# Nanobody variants against a PadR-like regulator

The target is a PadR-like family transcriptional regulator from Maricaulaceae.

Target sequence: MNLDSWKSQMRKGAAEFAVLSALRDGELYGVELVARLTGADSVGLSEGTVYPLLRRLQSDGRLQARWEVNDNAPPRKYYSLTKAGREAVDGMAGFWSEFQTQLNLIVRA

Starting nanobody, numbered sequentially along its chain: EVQLVESGGGLVQAGGSLRLSCAASGFTFDIYEFGWYRQAPGKQRVVVASIGWDGTTYYANSVKGRFTISRDNAKNTVYLQMNSLKPEDTAVYYCARMWEAGYETRVSWGQGTQVTVSS

A model of the two together, with the target as the first chain:
């Protein structure tokens, strides 16, 4: 496995956690959510990864979405965590905290 | 070719009902979300109702309890049942396909159908 392949697998493994984590503090406008995950100096996901993932997480009952009225612009789509989504990201965050702590002991050694 | 064709508009007396239909073709219907918008003369086009690919609905406050949006994925059709119509509901009604792409939301519009509610 070369370095680029390894980076790709790391991003794929973290993508769901990144999406759910971005929504922990509340509802987000979908365009803003995607921009946070795909922008320069971000986790480096692509739109081709993020949009299908949003649909899957909604289908799995971890996200919910709604379209909102805008008098002067196209309607906006907002995403938020369901109860199941919040439980999932809390579990993921707990695992990540322990995992990175243990891995850092090896990497810094 | 993406097509959204509205039908079912017309003249109706206040208190009456109409059912609008939006026949869709040229794309995979099931994965998209739809809305009904209306535009009265001299006013902006505003959302009336929307329906998600998962069936979740939203209604403007002015039509809650009177209008019902629905979709039939087998027939590639979106409906708007309009009950207890009022003269202020008079407008051209547009079917809209809505989606997210390229860091923006996007809309495809139908050509519209006139609804006129007389007192």
């Amino acid at each position: 496995m070369n370095l680029d392949s390894w980076k790709s697998q790391m991003r794929k493994g973290a993508a769901e956690f990144a999406v759910l984590s971005a929504l922990r503090d509340g509802e987000l406008y979908g365009v803003e959510l995607v921009a946070r995950l795909t922008g320069a100096d971000s986790v480096g996901l692509s739109e081709g990864t993020v949009y299908p993932l949003l649909r899957r997480l909604q289908s799995d009952g971890r996200l919910q979405a709604r379209w909102e009225v805008n008098d002067n612009a196209p309607p906006r789509k907002y995403y938020s965590l369901t109860k199941a989504g919040r439980e999932a990201v809390d579990g993921m965050a707990g695992f990540w905290s322990e995992f990175q702590t243990q891995l850092n002991l090896i990497v810094r050694a | 070719e993406v097509q959204l064709v509205e039908s079912g508009g017309g003249l109706v007396q206040a208190g009456g009902s109409l059912r609008l239909s939006c026949a869709a073709s040229g794309f995979t219907f099931d994965i998209y979300e739809f809305g009904w918008y209306r535009q009265a003369p001299g006013k902006q086009r505003v959302v009336v109702a929307s329906i998600g690919w998962d069936g979740t609905t939203y209604y403007a406050n002015s039509v809650k309890g009177r209008f019902t949006i629905s979709r039939d994925n087998a027939k590639n059709t979106v409906y708007l049942q309009m009950n207890s119509l009022k003269p202020e509901d008079t407008a051209v009604y547009y079917c809209a396909r809505m989606w997210e792409a390229g860091y923006e939301t996007r809309v495809s519009w139908g050509q519209g159908t006139q609804v006129t509610v007389s007192s």

All structures here are computed, so every effect on binding is a prediction rather than a measurement.

## Step 1: Tyr58Asn

Tyr58, in the binder's CDR2, rests against target Val69. With asparagine in its place, the predicted effect is positive, and this variant becomes the reference, the best design so far and the basis for further substitutions.

Asn58 keeps the Val69 contact and hydrogen-bonds to the backbone of target Trp67. Binder Ser50 now does so too, while binder Glu100 bonds to the backbone of target Val31. A short amide probably suits the exposed backbone of the Trp67 strand better than a bulky ring.

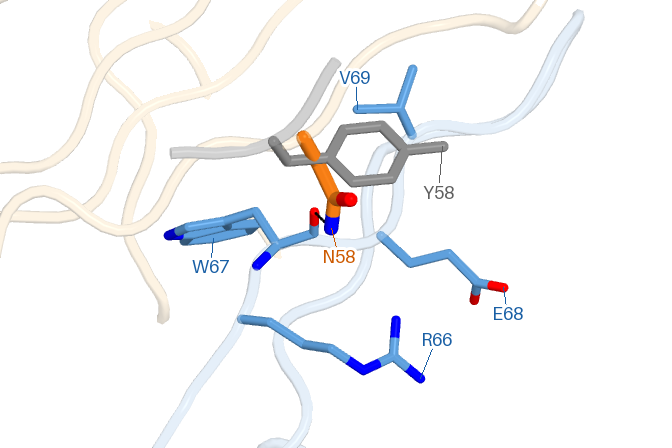
Tyr58Asn beside target Trp67 and Val69, with the old side chain gray, the new one orange and target residues blue. Here and below, any dashes link polar atoms that lie close in one sampled model; the text follows the consensus of the predictions, so the two can differ.

## Step 2: Glu33Asn

Glu33 in CDR1 forms a salt bridge with target Lys77, and both lies against and hydrogen-bonds to target Trp67. The predicted effect of asparagine is strongly negative, so Glu33 stays. The variant cannot be placed reliably on the target, plausibly because a neutral amide cannot balance the lysine's charge.

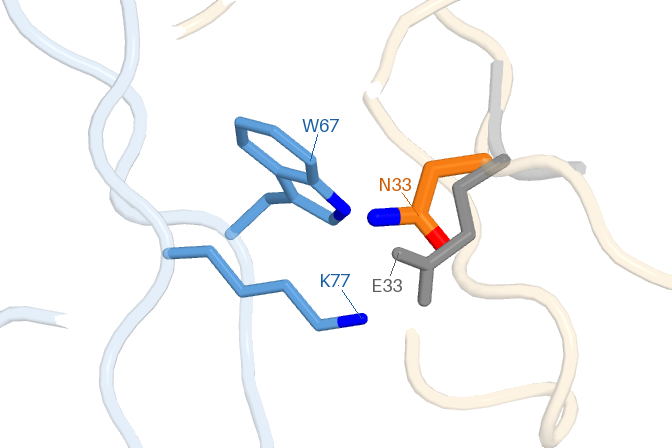
Glu33Asn laid onto the reference's pose, with target Trp67 and Lys77.

## Step 3: Thr105Gly

In CDR3, Thr105 contacts target Trp67 and Pro75 and hydrogen-bonds to the proline's backbone. Glycine has a large negative predicted effect and is dropped. No dependable binding arrangement emerges. Losing the side chain may cost both packing and polar contact, and may also loosen the loop.

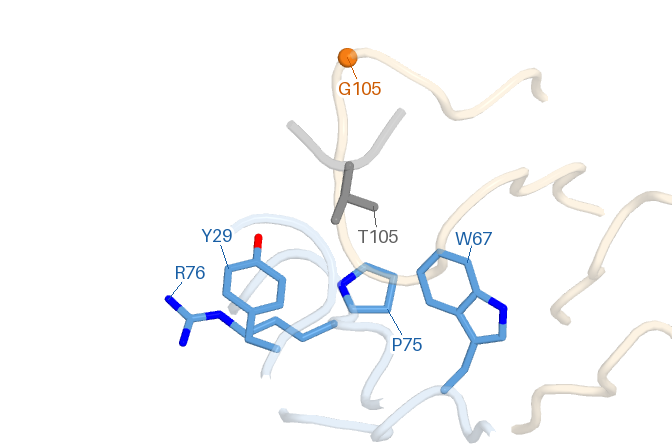
Thr105Gly with target Tyr29, Trp67, Pro75 and Arg76.

## Step 4: Thr56Met

Thr56 of CDR2 only grazes target Ala65. For methionine the predicted effect is neutral, and the reference stands. The longer side chain remains just as peripheral, which probably explains the indifference. Binder Ser50 loses its bond to target Trp67 at no evident cost.

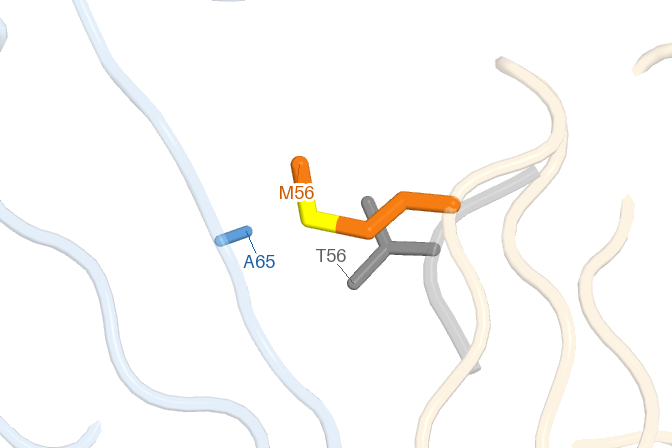
Thr56Met near target Ala65.

## Step 5: Met98Ile

Met98 in CDR3 lies against target Trp67 and Pro75. The predicted effect is strongly negative when isoleucine replaces it, so methionine is retained. The modelled complex is too uncertain to show contacts. Since both residues are hydrophobic, shape is the likely issue: isoleucine branches next to the backbone and may not fit where flexible methionine does.

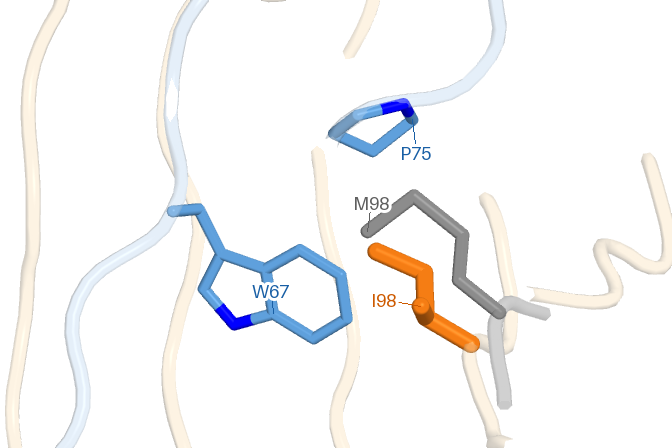
Met98Ile with target Trp67 and Pro75.

## Step 6: Tyr103Asn

Tyr103 of CDR3 meets a helical surface of the target, touching Val34, Ala35 and Glu47 and hydrogen-bonding to Thr38. Asparagine makes little predicted difference and is not adopted.

Asn103 merely brushes target Val31, and binder Glu100 loses its contacts with target Gly30 and Val31. A new bond from the backbone of binder Gly102 to target Tyr51 may compensate, or the ring may contribute less than its contacts suggest.

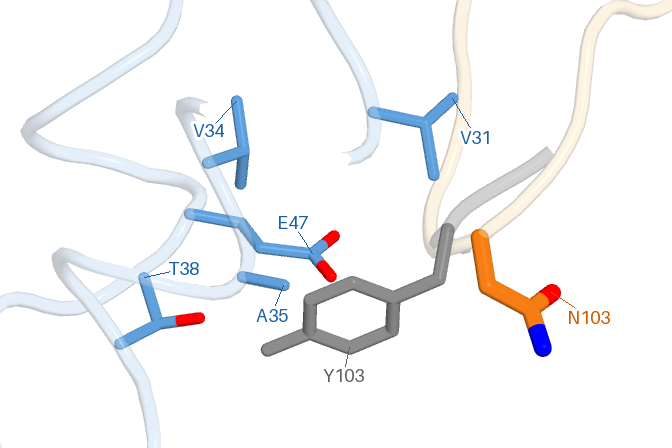
Tyr103Asn with target Val31, Val34, Ala35, Thr38 and Glu47.

## Step 7: Glu100Asp

Glu100 in CDR3 sits against target Gly30, Tyr51 and Lys77 and hydrogen-bonds to the backbone of Val31. Shortening it to aspartate has a negative predicted effect, so the reference is unchanged.

Asp100 touches Val31 and Tyr51 but gives up Gly30, Lys77 and the backbone bond. Elsewhere, binder Thr105 gains a bond to target Tyr29, and binder Ser50 loses its bond to Trp67. The charge is the same, so reach appears to matter.

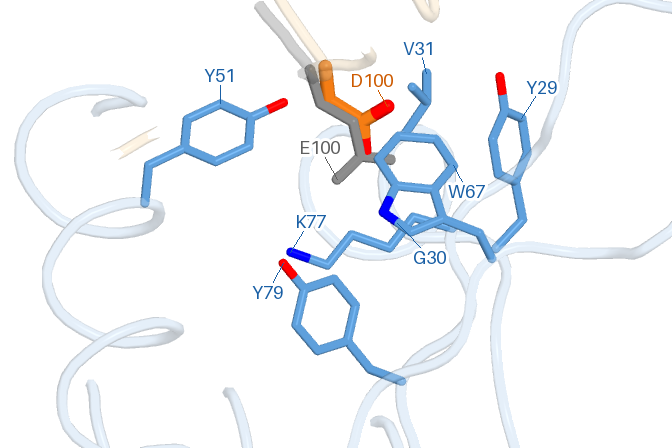
Glu100Asp with target Gly30, Val31, Tyr51, Lys77 and Tyr79.

## Step 8: Ala101Asn

Ala101 of CDR3 makes only glancing contact with target Glu47 and Tyr51. The predicted effect is neutral, and alanine stays.

Asn101 engages them no more closely. Binder Gly102 gains a backbone bond to Tyr51, while the target loses hydrogen bonds from binder Ile31 and Ser50, and binder Tyr103 leaves target Val34. These shifts may be minor or may cancel.

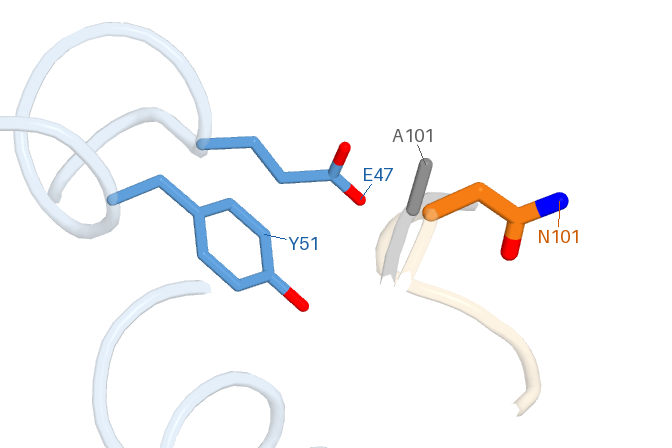
Ala101Asn near target Glu47 and Tyr51.

## Step 9: Ser50Gly

Ser50 in CDR2 touches target Trp67 and hydrogen-bonds to its backbone. Removing the side chain leaves predicted binding about level, and the reference holds. Gly50 only skims target Val69, while binder Ala60 comes against target Asn70. Serine's bond seems to be worth little.

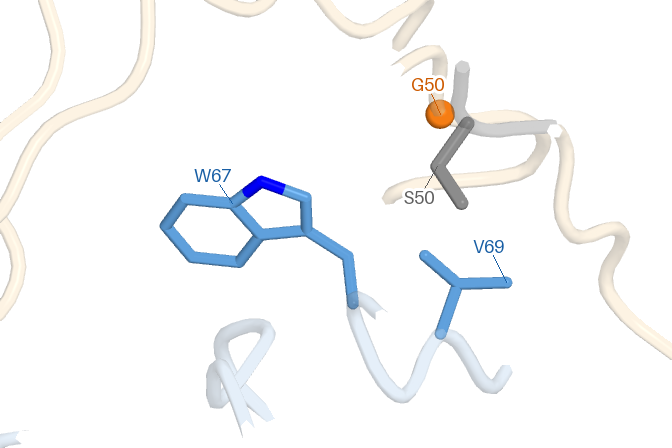
Ser50Gly with target Trp67 and Val69.

## Step 10: Glu33Asp

Binder Glu33 pairs with target Lys77 and holds target Trp67 through packing and a hydrogen bond. Aspartate has a positive predicted effect and joins Asn58 in the reference.

Asp33 keeps all these interactions, although binder Ser50 loses its Trp67 bond and binder Met98 leaves target Pro75. The contacts alone do not explain the gain; perhaps a shorter chain sacrifices less freedom on binding. The contrast with similarly sized asparagine in step 2 points to a need for negative charge.

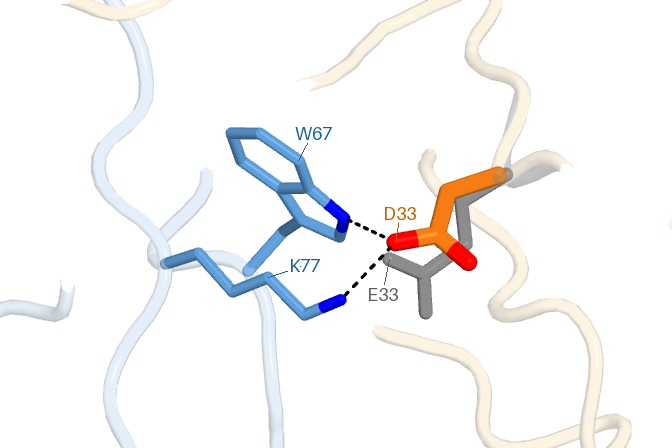
Glu33Asp with target Trp67 and Lys77.

## Step 11: Tyr103His

Binder Tyr103 still spans target Val34, Ala35 and Glu47 and bonds to Thr38. With histidine the predicted effect is neutral, so tyrosine remains.

His103 makes only faint contact with target Val31. Binder Glu100 loses its Gly30 and Val31 contacts, and binder Gly102 switches its backbone bond from target Glu47 to Tyr51. As with asparagine, the loop seems able to settle into a comparable arrangement.

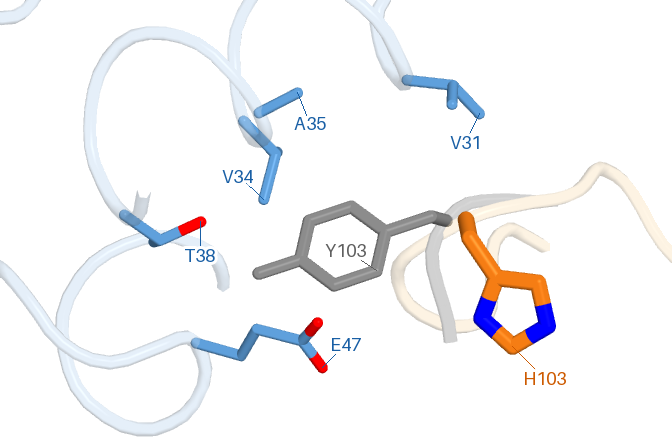
Tyr103His with target Val31, Val34, Ala35, Thr38 and Glu47.

## Step 12: Tyr59His

Tyr59 of CDR2 scarcely reaches target Val69. Histidine brings no appreciable predicted change and is not carried forward. Its contact is equally slight, suggesting a position at the margin of the interface.

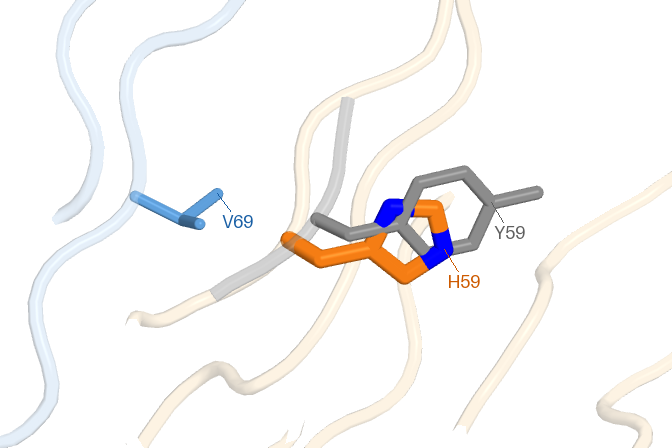
Tyr59His near target Val69.

## Step 13: Trp53Phe

Trp53 in CDR2 lies along a target helix, covering Arg55, Gln58 and Ser59. The predicted effect of phenylalanine is neutral, leaving the reference in place. Phe53 covers the same residues, and the backbone of binder Tyr103 gains a bond to target Tyr51. A smaller ring apparently suffices.

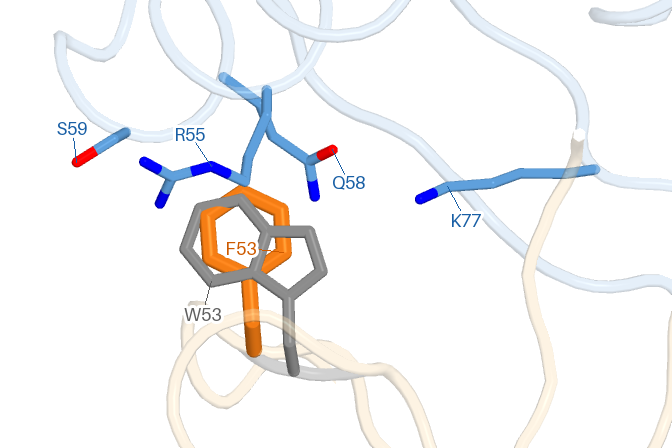
Trp53Phe with target Arg55, Gln58 and Ser59.

## Step 14: Trp53Leu

Leucine now replaces the binder tryptophan that covers target Arg55, Gln58 and Ser59. Again the predicted effect is neutral, and Trp53 stays.

Leu53 retains Gln58 and Ser59 but leaves Arg55. Binder Asp54, Met98 and Tyr103 gain contacts with target Ala65, Pro75 and Tyr51, respectively, while binder Tyr37 leaves Pro75 and binder Glu100 loses its Val31 bond. An aromatic ring appears unnecessary here.

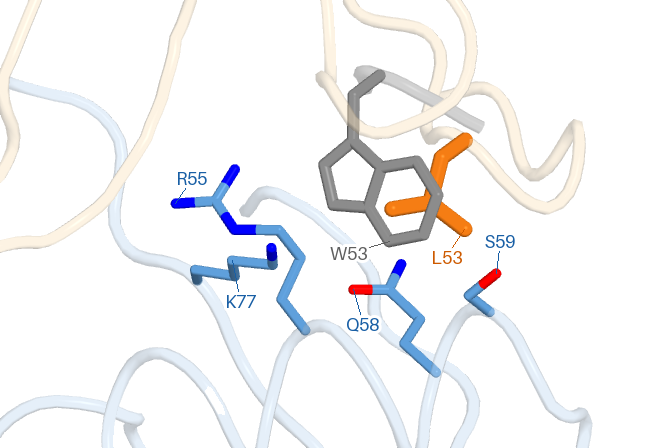
Trp53Leu with target Arg55, Gln58 and Ser59.

## Step 15: Asp33Trp

Binder Asp33 makes the salt bridge to target Lys77 and nestles against target Trp67, with a hydrogen bond to it. For tryptophan, the predicted effect is strongly negative, and aspartate is kept. The variant has no trustworthy docked position. Loss of charge is the likely cause, as with asparagine, possibly compounded by crowding.

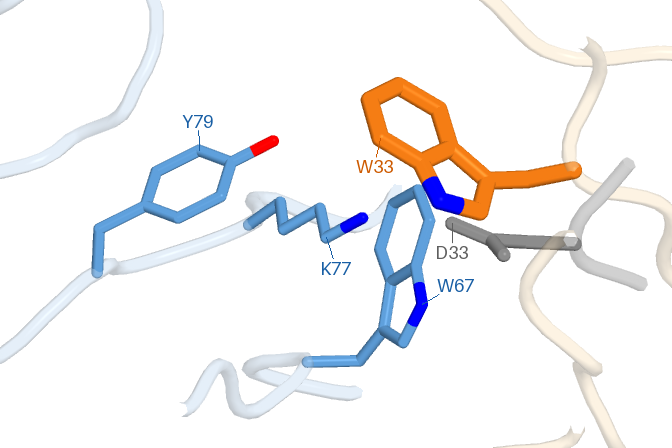
Asp33Trp with target Trp67, Lys77 and Tyr79.

## Step 16: Tyr103Arg

Binder Tyr103 contacts target Val34, Ala35, Thr38 and Glu47. Substituting arginine has a neutral predicted effect, so the reference keeps tyrosine.

Arg103 forms a salt bridge with Glu47 and lies against Thr38, bonding to its side chain and backbone. Meanwhile, binder Glu100 and Gly102 lose their bonds to target Val31 and Glu47. Those losses, or competition from water, may offset the new ion pair.

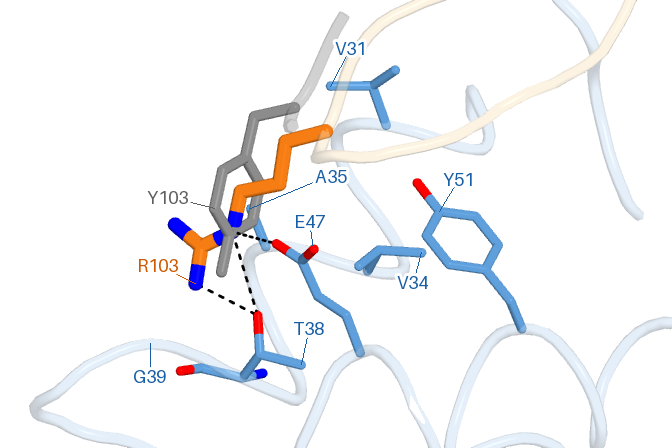
Tyr103Arg with target Val34, Ala35, Thr38 and Glu47.

## Step 17: Ser50Asn

In the current reference, binder Ser50 touches target Trp67 without a hydrogen bond. The predicted effect of asparagine is positive, and this variant becomes the reference.

Asn50 keeps the contact and bonds to the Trp67 backbone. Binder Val47 gains packing with target Asn70, and binder Thr105 with target Pro74 and Pro75, while binder Tyr37 leaves Pro75. The longer amide may reach the strand more comfortably. Because serine's bond comes and goes at little cost, the surrounding fit may matter as much as the bond.

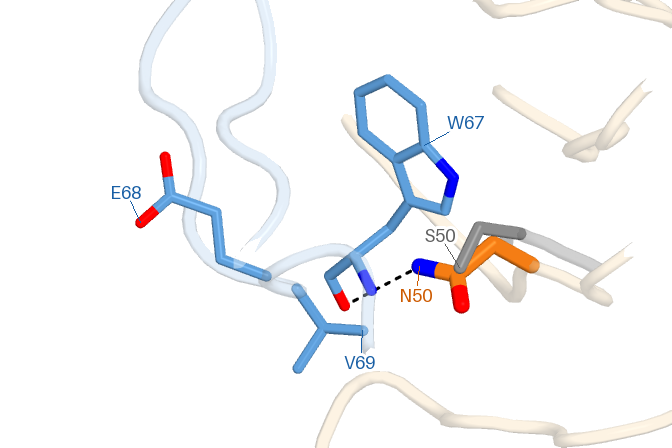
Ser50Asn with target Trp67, Glu68 and Val69.

## What this target wants from a binder

The best design of the series carries Tyr58Asn, Glu33Asp and Ser50Asn. Its predicted binding is far better than the starting nanobody's, and its interface is modelled with confidence.

Final sequence: EVQLVESGGGLVQAGGSLRLSCAASGFTFDIYDFGWYRQAPGKQRVVVANIGWDGTTNYANSVKGRFTISRDNAKNTVYLQMNSLKPEDTAVYYCARMWEAGYETRVSWGQGTQVTVSS

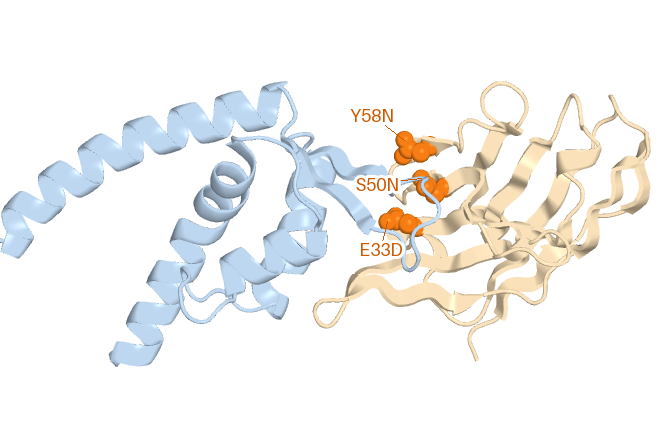
The whole final complex, with the target pale blue, the binder pale orange and side chains that differ from the start as orange spheres.

The predictions favor a binder organized around target Trp67, Lys77 and Pro75. Binder position 33 calls for an acid, preferably aspartate, whereas position 100 does better with the longer glutamate. Methionine at 98 and threonine at 105 are favored against Trp67, though each is compared with only one alternative. Asparagine is preferred at 50 and 58, probably because it suits the strand backbone, although Asn58 is not among the main contacts in the final model.

The binder residues at 53 and 103, which face the target's helices, are more forgiving. Tryptophan, phenylalanine and leucine serve about equally at 53, as do tyrosine, asparagine, histidine and arginine at 103. The substitutions at peripheral positions 56, 59 and 101 offer no predicted benefit.

The predictions argue against an uncharged residue at 33, isoleucine at 98, a shortened acid at 100 and glycine at 105.